# Substitutions in a minibinder against a Rhodococcus barnase inhibitor

Target, the barnase inhibitor from Rhodococcus: MSHSNAVYVIDGRRIRSLEDFFCVVGGTVSGPGGYFGRNLDAFADCLTGGYGTPDDGKFCFVWQYSSESRSALGYAETVRQLEIRFEQCHPDNKARVRRELDRAIAAEGPTVFDWLVDIFEFRNVELELQ

Starting binder, 76 residues: MRELSEKEVRFILRRIRRFRKSGRPVDYDRRFENWSMADIKQFLYVAQVALSRARDPEDREMLEELIEFVAEYLSR

Predicted complex (target, then binder):
């Protein structure tokens, strides 16, 4: 059965950091140098529609070479991101972020890859991992 | 901080309205729990610009509530 959904391709080979993910997605949705969020909250909001994707919600993402992305966005990158978050977050959140950082250092808990996949799921945007 | 376009202001208004759509007291603490202080400050600035341009009374009330909360949050 044919669908008229727009398909946005994420080339996982181009993703070596969370920042790369935002650049790649911005490019595939909005063209080279395009914007589709530059932090997790903004990206999640962009997935809700009205920011370049079809207004009827008929779109999906295909993440090619996702095993390479999973490796690149593993615990080392997760530690890097949580170190930045610990330094920059509101003081009330530092104890929690420290605990999350310590878990990531021990290779426990979710990775950046897991954070991104969860965002697609919670926003009900179809994602295929290839 | 640079001057925001009308498109950027409307984008922010849509994000703020999404906060309200939950139908229950908005817990902005949880929304900001992973944000940098710089991003929270920028969000406040954008909300203030949006308020200066808003004409709809409902939008204005929403923005005033958000601005009051975020300013208090930053002062902790």
């Amino acid at each position: 059965m044919s669908h008229s959904n727009a398909v946005y391709v994420i080339d996982g080979r181009r993703i070596r950091s969370l920042e790369d993910f935002f650049c790649v997605v911005g490019g595939t949705v909005s063209g080279p140098g395009g914007y589709f969020g530059r932090n997790l909250d903004a990206f999640a909001d962009c997935l809700t529609g009205g920011y370049g994707t079809p207004d009827d919600g008929k779109f999906c993402f295909v993440w090619q070479y996702s095993s390479e992305s999973r490796s690149a966005l593993g615990y080392a990158e997760t530690v890097r991101q949580l170190e930045i978050r610990f330094e920059q977050c509101h003081p009330d959140n530092k104890a929690r972020v420290r605990r999350e950082l310590d878990r990531a250092i021990a290779a426990e808990g979710p990775t950046v890859f897991d954070w991104l996949v969860d965002i697609f799921e919670f926003r009900n945007v179809e994602l295929e991992l290839q | 901080m640079r001057e925001l376009s009308e498109k950027e202001v409307r984008f922010i208004l849509r994000r703020i309205r999404r906060f309200r759509k939950s139908g229950r007291p908005v817990d902005y603490d949880r929304r900001f729990e992973n944000w940098s202080m710089a991003d929270i400050k920028q969000f406040l600035y954008v909300a203030q610009v949006a308020l200066s341009r808003a004409r709809d009374p409902e939008d204005r009330e929403m923005l005033e509530e958000l601005i009051e909360f975020v300013a208090e949050y930053l002062s902790r």

The site spanned three patches of the target. A largely nonpolar patch of Tyr35, Cys46 and Tyr51 received binder Phe11, while binder Arg14 and Arg18 met target Gly50 and Thr48 nearby. An acidic patch, target Asp41 and Asp45, formed salt bridges with binder Arg15 and Arg31, and binder Trp35 lay against Asp41. A polar stretch from target Arg85 to Arg96 engaged binder Glu33, Asn34, Ser36 and Met37, along with Tyr73 and Arg76 at the binder's end.

All structures and binding changes were computed by a predictive model, and none was measured. Each design made substitutions in the incumbent, the best binder so far, and was compared with it.

## Design 1

Histidine in place of Phe11 and Tyr73, with glutamine in place of Asn34, was predicted to impair binding severely. No reliable arrangement of the complex emerged. Smaller, more polar rings may have covered target Tyr51 and His90 less well, though the effects of the substitutions could not be separated.

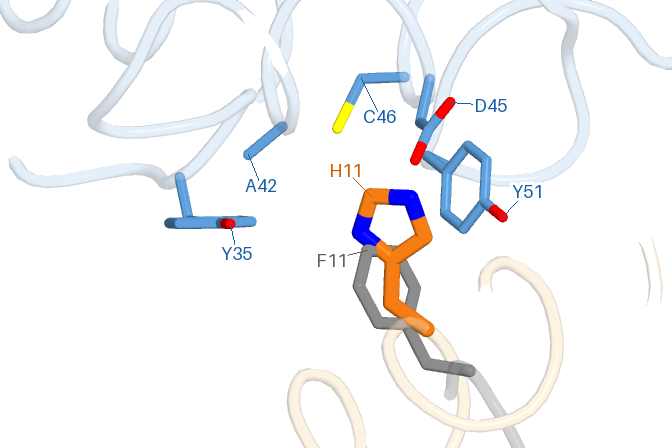
Histidine in place of Phe11, overlaid on the incumbent's pose, with the old side chain gray, the new one orange and target residues, including Tyr35, Cys46 and Tyr51, blue. Only one of the repeated predictions is pictured each time, with dashes for its possible hydrogen bonds; the text follows the consensus of the predictions, so the two can differ.

## Design 2

With histidine in place of Glu33, glutamate in place of Ser36 and asparagine in place of Tyr73, predicted binding was far weaker. The binder's placement became uncertain. Tyr73 had rested on target His90 and hydrogen bonded to Asn93, a span that asparagine was probably too short to cover.

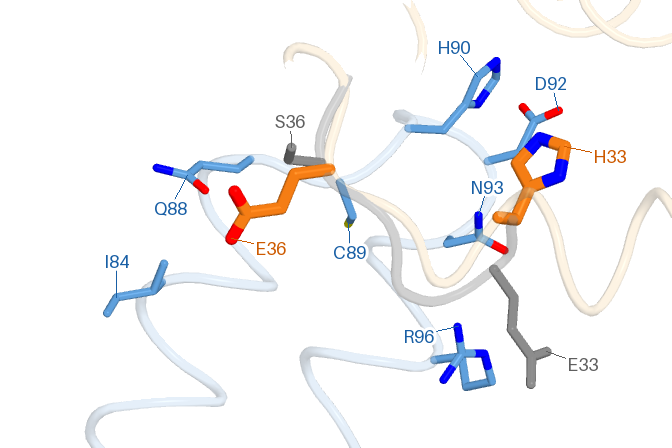
Histidine in place of Glu33 and glutamate in place of Ser36, overlaid on the incumbent's pose near target Gln88, Asn93 and Arg96.

## Design 3

Lysine in place of Arg31 and Asn34, with alanine in place of Ser36, was computed to be highly unfavorable. New contacts could not be assigned. Asn34 had hydrogen bonded to target Arg85 and Arg96, whose positive charges would plausibly repel a lysine.

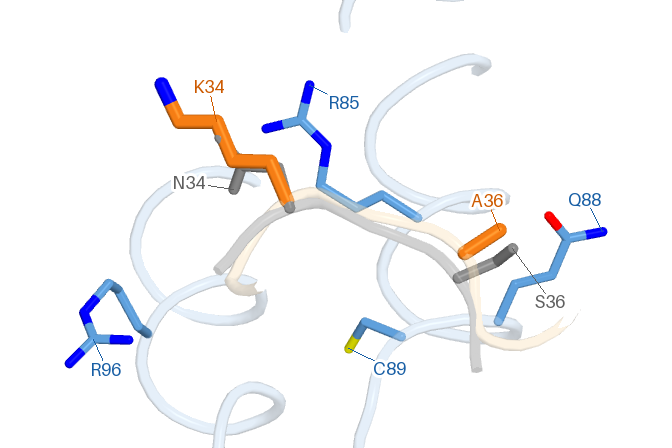
Lysine in place of Asn34 and alanine in place of Ser36, with target Arg85, Gln88 and Arg96.

## Design 4

A binder with valine in place of Arg15 and Glu33 and leucine in place of Met37 was predicted to bind much more weakly. Its position on the target was unresolved. Valine could reproduce neither the charge pairing of Arg15 with target Asp41 and Asp45 nor that of Glu33 with target Arg96.

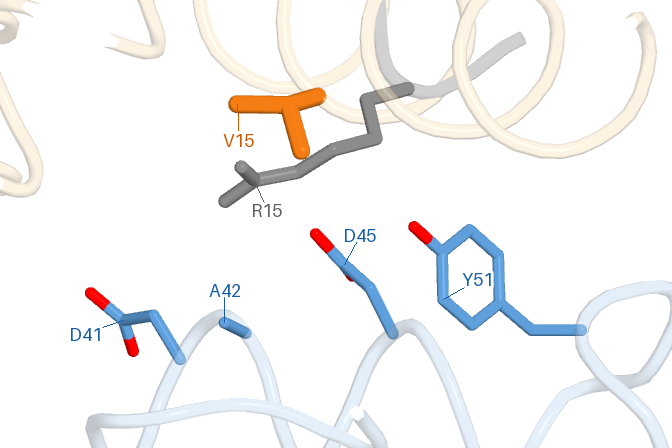
Valine in place of Arg15, with target Asp41, Ala42 and Asp45.

## Design 5

Glutamate in place of Asp39 and Arg76, with asparagine in place of Tyr73, made predicted binding far weaker. The modelled complex was unreliable. Binder Asp39 had only grazed the target, so likelier causes were the missing Tyr73 ring and the charge reversal at Arg76, which had paired with target Asp92.

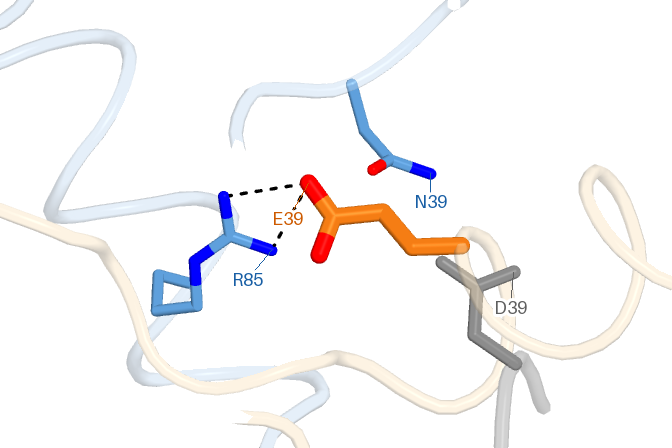
Glutamate in place of binder Asp39, with target Asn39 and Arg85.

## Design 6

Valine in place of Arg31, tyrosine in place of Met37 and asparagine in place of Asp39 were predicted to impair binding greatly. No trustworthy geometry resulted. Met37 had touched target His90 while its backbone bonded to that of target Gln88, a close approach that a rigid ring may have disturbed.

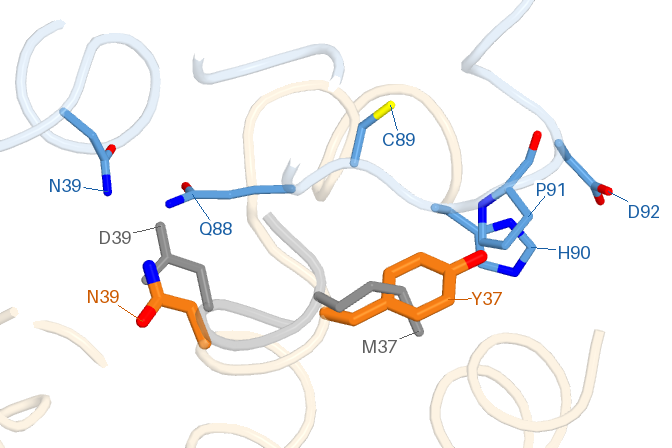
Tyrosine in place of Met37 and asparagine in place of Asp39, overlaid on the incumbent's pose near target Asn39, Gln88 and His90.

## Design 7

The combination of glutamine in place of Arg18, leucine in place of Glu33 and phenylalanine in place of Tyr73 was computed to be strongly unfavorable. The binder could not be placed with confidence. Arg18 had leaned on target Thr48, and the other substitutions removed a charge facing target Arg96 and a hydroxyl suited to Asn93. Any of these changes could have contributed.

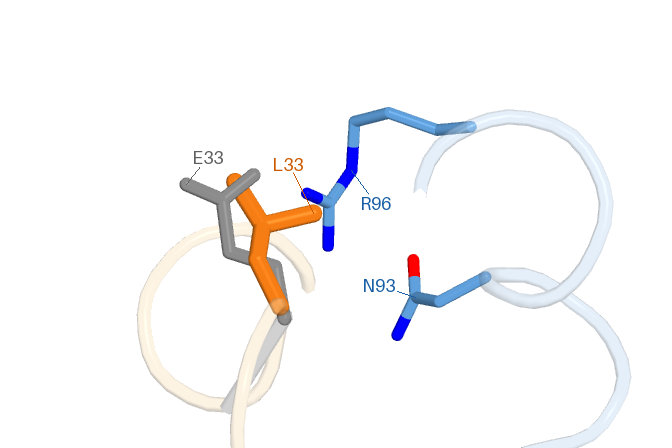
Leucine in place of Glu33, with target Asn93 and Arg96.

## Design 8

Predicted binding was much weaker with alanine in place of Phe11, lysine in place of Glu33 and glutamine in place of Met37. Although the new interface was undefined, alanine presumably left target Tyr35 and Tyr51 uncovered, and lysine would have brought positive charge toward target Arg96.

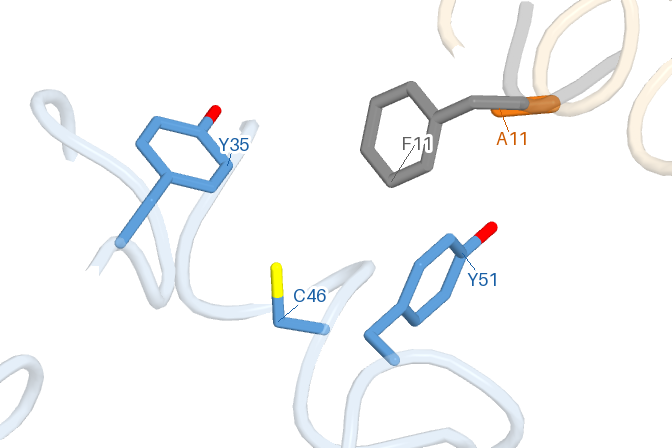
Alanine in place of Phe11, overlaid on the incumbent's pose near target Tyr35, Cys46 and Tyr51.

## Design 9

Isoleucine in place of Phe11, asparagine in place of Glu33 and glutamine in place of Asn34 were computed to be very unfavorable. The model settled on no clear complex. Isoleucine lacked a flat face for the target tyrosines, and the longer glutamine may have misplaced the amide serving target Arg85 and Arg96.

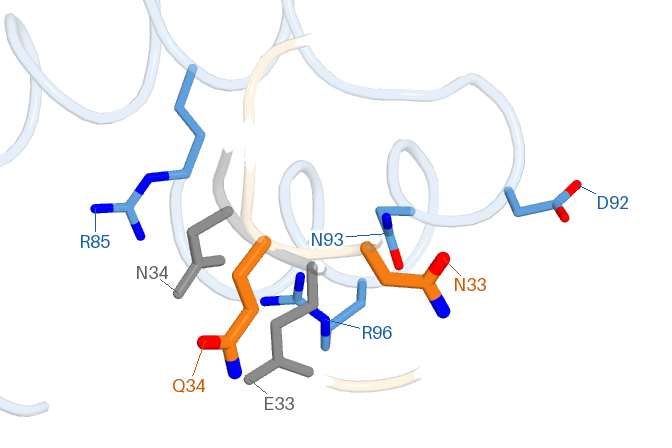
Asparagine in place of Glu33 and glutamine in place of Asn34, overlaid on the incumbent's pose near target Arg85, Asn93 and Arg96.

## Design 10

With alanine in place of Arg14, lysine in place of Arg31 and glutamine in place of Glu33, predicted binding was essentially unchanged. Ala14 lost the hydrogen bond to the backbone of target Gly50, and Lys31 did not maintain the salt bridges to target Asp41 and Asp45. Gln33 gave up the salt bridge to target Arg96 but still lay against it, with backbone hydrogen bonds to Asn93 and Arg96 intact.

The lost interactions therefore appeared dispensable, pointing to position 34 or 36 as the problem in design 3. The starting binder remained the incumbent.

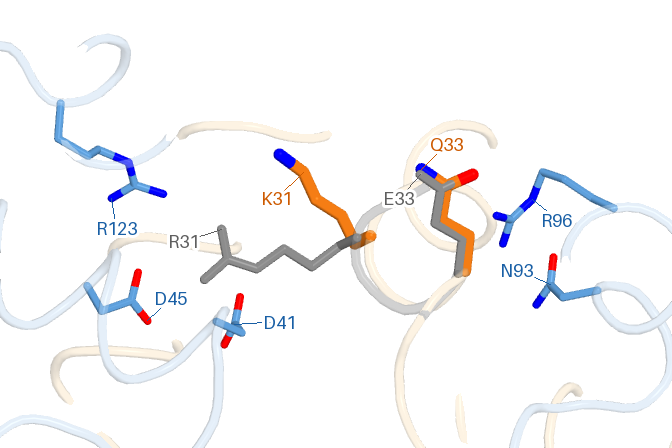
Glutamine in place of Glu33 and lysine in place of Arg31, with target Asp41, Asp45, Asn93 and Arg96.

## Design 11

Leucine in place of Phe11, lysine in place of Arg14 and arginine in place of Tyr73 were predicted to impair binding sharply. No dependable contacts could be read. Since design 10 had tolerated losing Arg14, removal of the aromatic rings against target Tyr51 and His90 seemed the likelier cause.

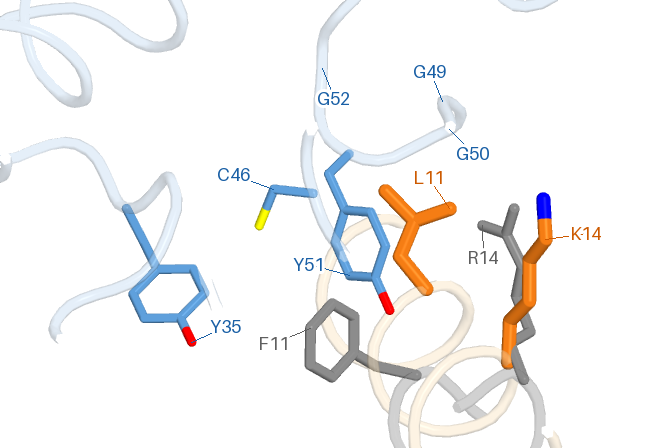
Leucine in place of Phe11 and lysine in place of Arg14, with target Tyr35, Gly50 and Tyr51.

## Design 12

The design carrying leucine in place of Glu33 and glutamine in place of Ser36 and Asp39 was predicted to bind far more weakly. Its orientation was uncertain. As in design 7, a branched nonpolar residue may have suited target Asn93 and Arg96 poorly, though the larger side chain beside target Gln88 could also have mattered.

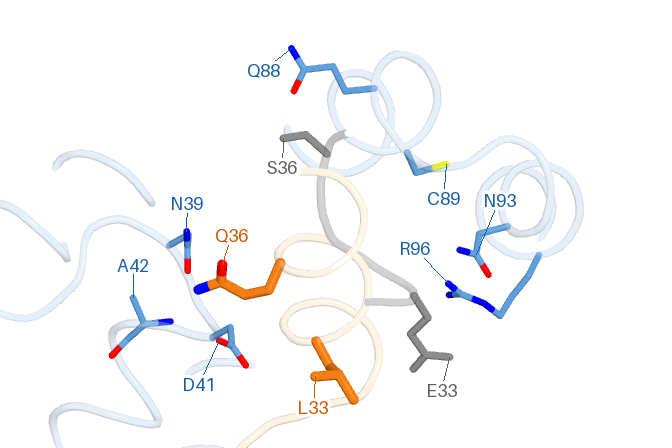
Glutamine in place of Ser36 and leucine in place of Glu33, overlaid on the incumbent's pose near target Gln88, Asn93 and Arg96.

## Design 13

Tyrosine in place of Arg15, phenylalanine in place of Asn34 and asparagine in place of Ser36 gave much weaker predicted binding. No credible binding mode was found. The rings could not supply the charge that had met target Asp41 and Asp45 or the amide that had met Arg85 and Arg96, which may explain the loss.

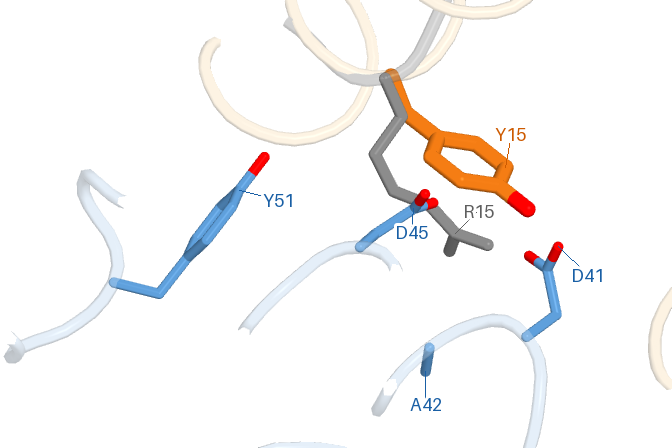
Tyrosine in place of Arg15, overlaid on the incumbent's pose near target Asp41, Ala42 and Asp45.

## Design 14

Glutamate in place of Lys7 and Asp29, with glutamine in place of Glu33, was predicted to improve binding. Gln33 again kept the backbone hydrogen bonds to target Asn93 and Arg96 without the salt bridge. Position 7 had no persistent target contact before or after, and Glu29 came near the like charge of target Asp92. These contacts did not explain the gain. This design became the incumbent, carrying all three substitutions forward.

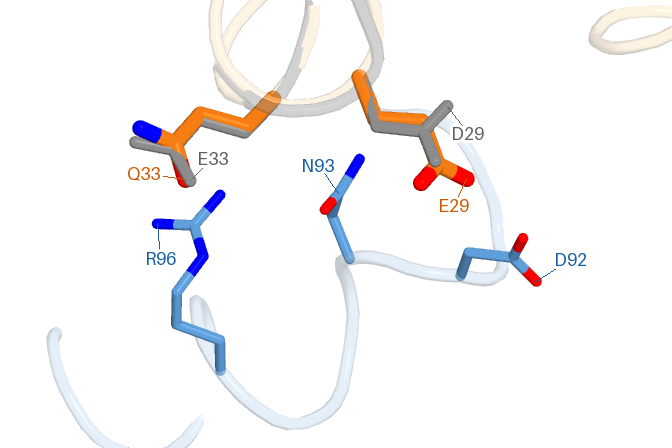
Glutamine in place of Glu33 and glutamate in place of Asp29, with target Asp92, Asn93 and Arg96.

## Design 15

Leucine in place of each of Phe11, Ser36 and Arg76 was computed to be unfavorable. Leu11 only brushed target Tyr51, against which phenylalanine had packed. Leu76 touched target His90 and Pro91 but lost the salt bridge to Asp92. Leu36 extended its position's contact from target Gln88 to Ile84 and Arg85, and binder Asn34 gained a backbone hydrogen bond to Arg85. The losses apparently outweighed these additions, and the incumbent stood.

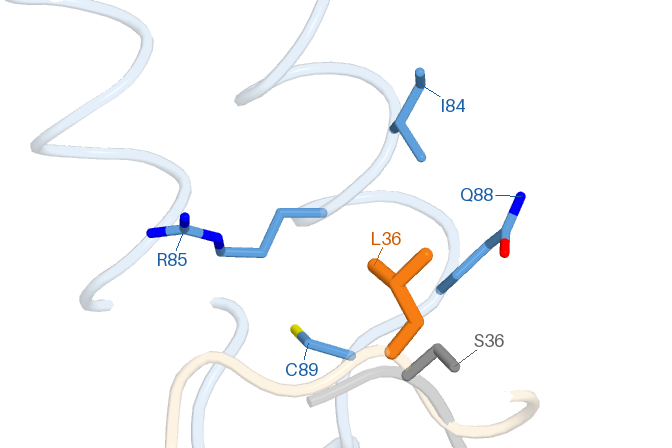
Leucine in place of Ser36, with target Ile84, Arg85 and Gln88.

## Design 16

With leucine in place of Val9, tryptophan in place of Phe19 and threonine in place of Ala54, the binder was predicted to bind more tightly. None of the original residues had steadily touched the target. Among the new ones, only Trp19 reached it, grazing target Asp45, while binder Arg31 lost its salt bridges to Asp41 and Asp45. The contacts offered no clear reason for the gain, although altered packing within the binder was a possibility. All three substitutions were kept in the new incumbent.

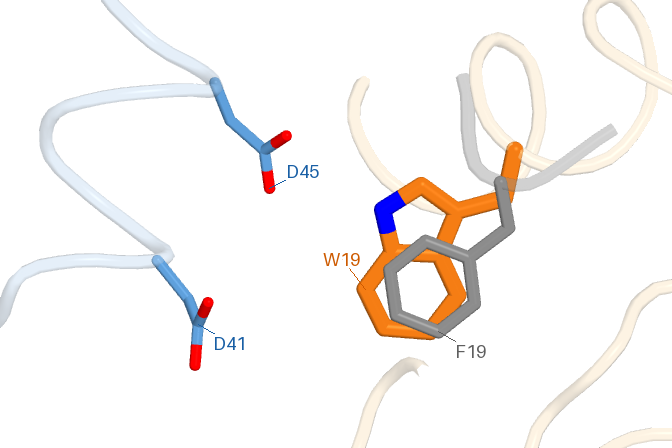
Tryptophan in place of Phe19, with target Asp41 and Asp45.

## Design 17

Predicted binding was weaker with proline in place of Arg2, threonine in place of Ser5 and aspartate in place of Arg31. None of the new residues held a target contact, whereas Arg31 had sat near the like charge of target Arg123. Binder Phe11 left target Tyr35 and Tyr51 for Asp45. Binder Arg14 also moved its hydrogen bond to the Asp45 backbone, with binder Arg10 taking over at target Gly50. This suggested that the first helix had slipped, and the design was not kept.

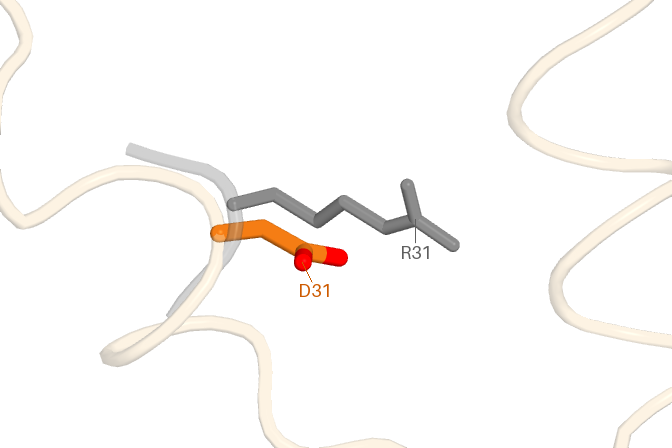
Aspartate in place of Arg31, with no target residue close enough to be drawn.

## Design 18

Aspartate in place of Glu8, alanine in place of Gln42 and valine in place of Ala50 were computed to be about neutral. These positions made no lasting target contact in either form, and binder Arg14 merely stopped packing against target Gly50. The incumbent was retained.

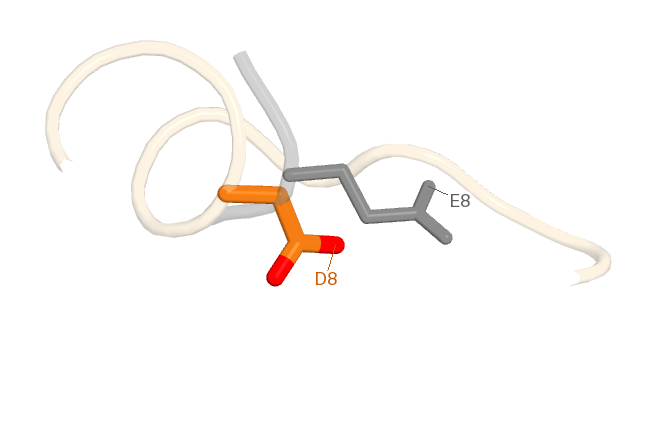
Aspartate in place of Glu8, with no target residue near enough to be shown.

## Design 19

Valine in place of Ile12, aspartate in place of Arg31 and alanine in place of Trp35 were predicted to impair binding. Position 12 stayed clear of the target. Ala35 lost the tryptophan's packing against target Asp41, which binder Asp31 now grazed. Binder Phe11 again left the target tyrosines for Asp45, and binder Glu7 and Arg10 covered them instead. The resemblance to design 17 suggested that Asp31, repelled by the acidic patch, displaced the binder, although it was never tested alone. The incumbent was unchanged.

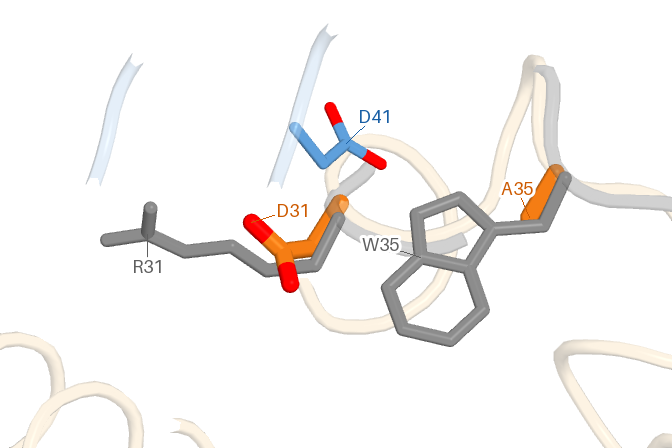
Alanine in place of Trp35 and aspartate in place of Arg31, with target Asp41.

## The final binder and the target's preferences

Design 16 was the best overall: MRELSEEELRFILRRIRRWRKSGRPVDYERRFQNWSMADIKQFLYVAQVALSRTRDPEDREMLEELIEFVAEYLSR

It carried Glu7, Leu9, Trp19, Glu29, Gln33 and Thr54. Its interface was modelled with confidence, and its predicted binding was far stronger than that of the starting binder.

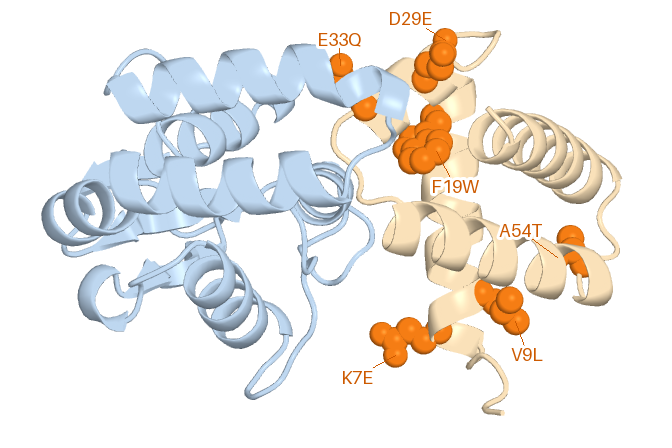
The whole final complex, with the target pale blue, the binder pale orange and side chains that differ from the start as orange spheres.

Because substitutions always came in groups, preferences at single positions are inferences. On the binder's first helix, the predictions favored phenylalanine at 11 against target Tyr35 and Tyr51, and arginine at 15 paired with target Asp45. In the middle of the binder, they favored a long polar residue at 33, with no need for charge, whose backbone could bond to target Asn93 and Arg96. They also favored keeping a short amide at 34 by target Arg85 and Arg96, tryptophan at 35 against target Asp41, serine at 36 by target Gln88, and flexible methionine at 37 along target Gln88 to Pro91. At the binder's end, tyrosine at 73 suited target His90 and Asn93, and arginine at 76 suited target Asp92.

The predictions disfavored designs that replaced Phe11 or Tyr73, removed the positive charge at 15 or 76, put nonpolar or basic residues at 33 or 34, or placed aspartate at 31, even though the salt bridges of Arg31 appeared expendable. They favored preserving the main contacts across all three patches while varying residues at the rim of the interface and beyond it.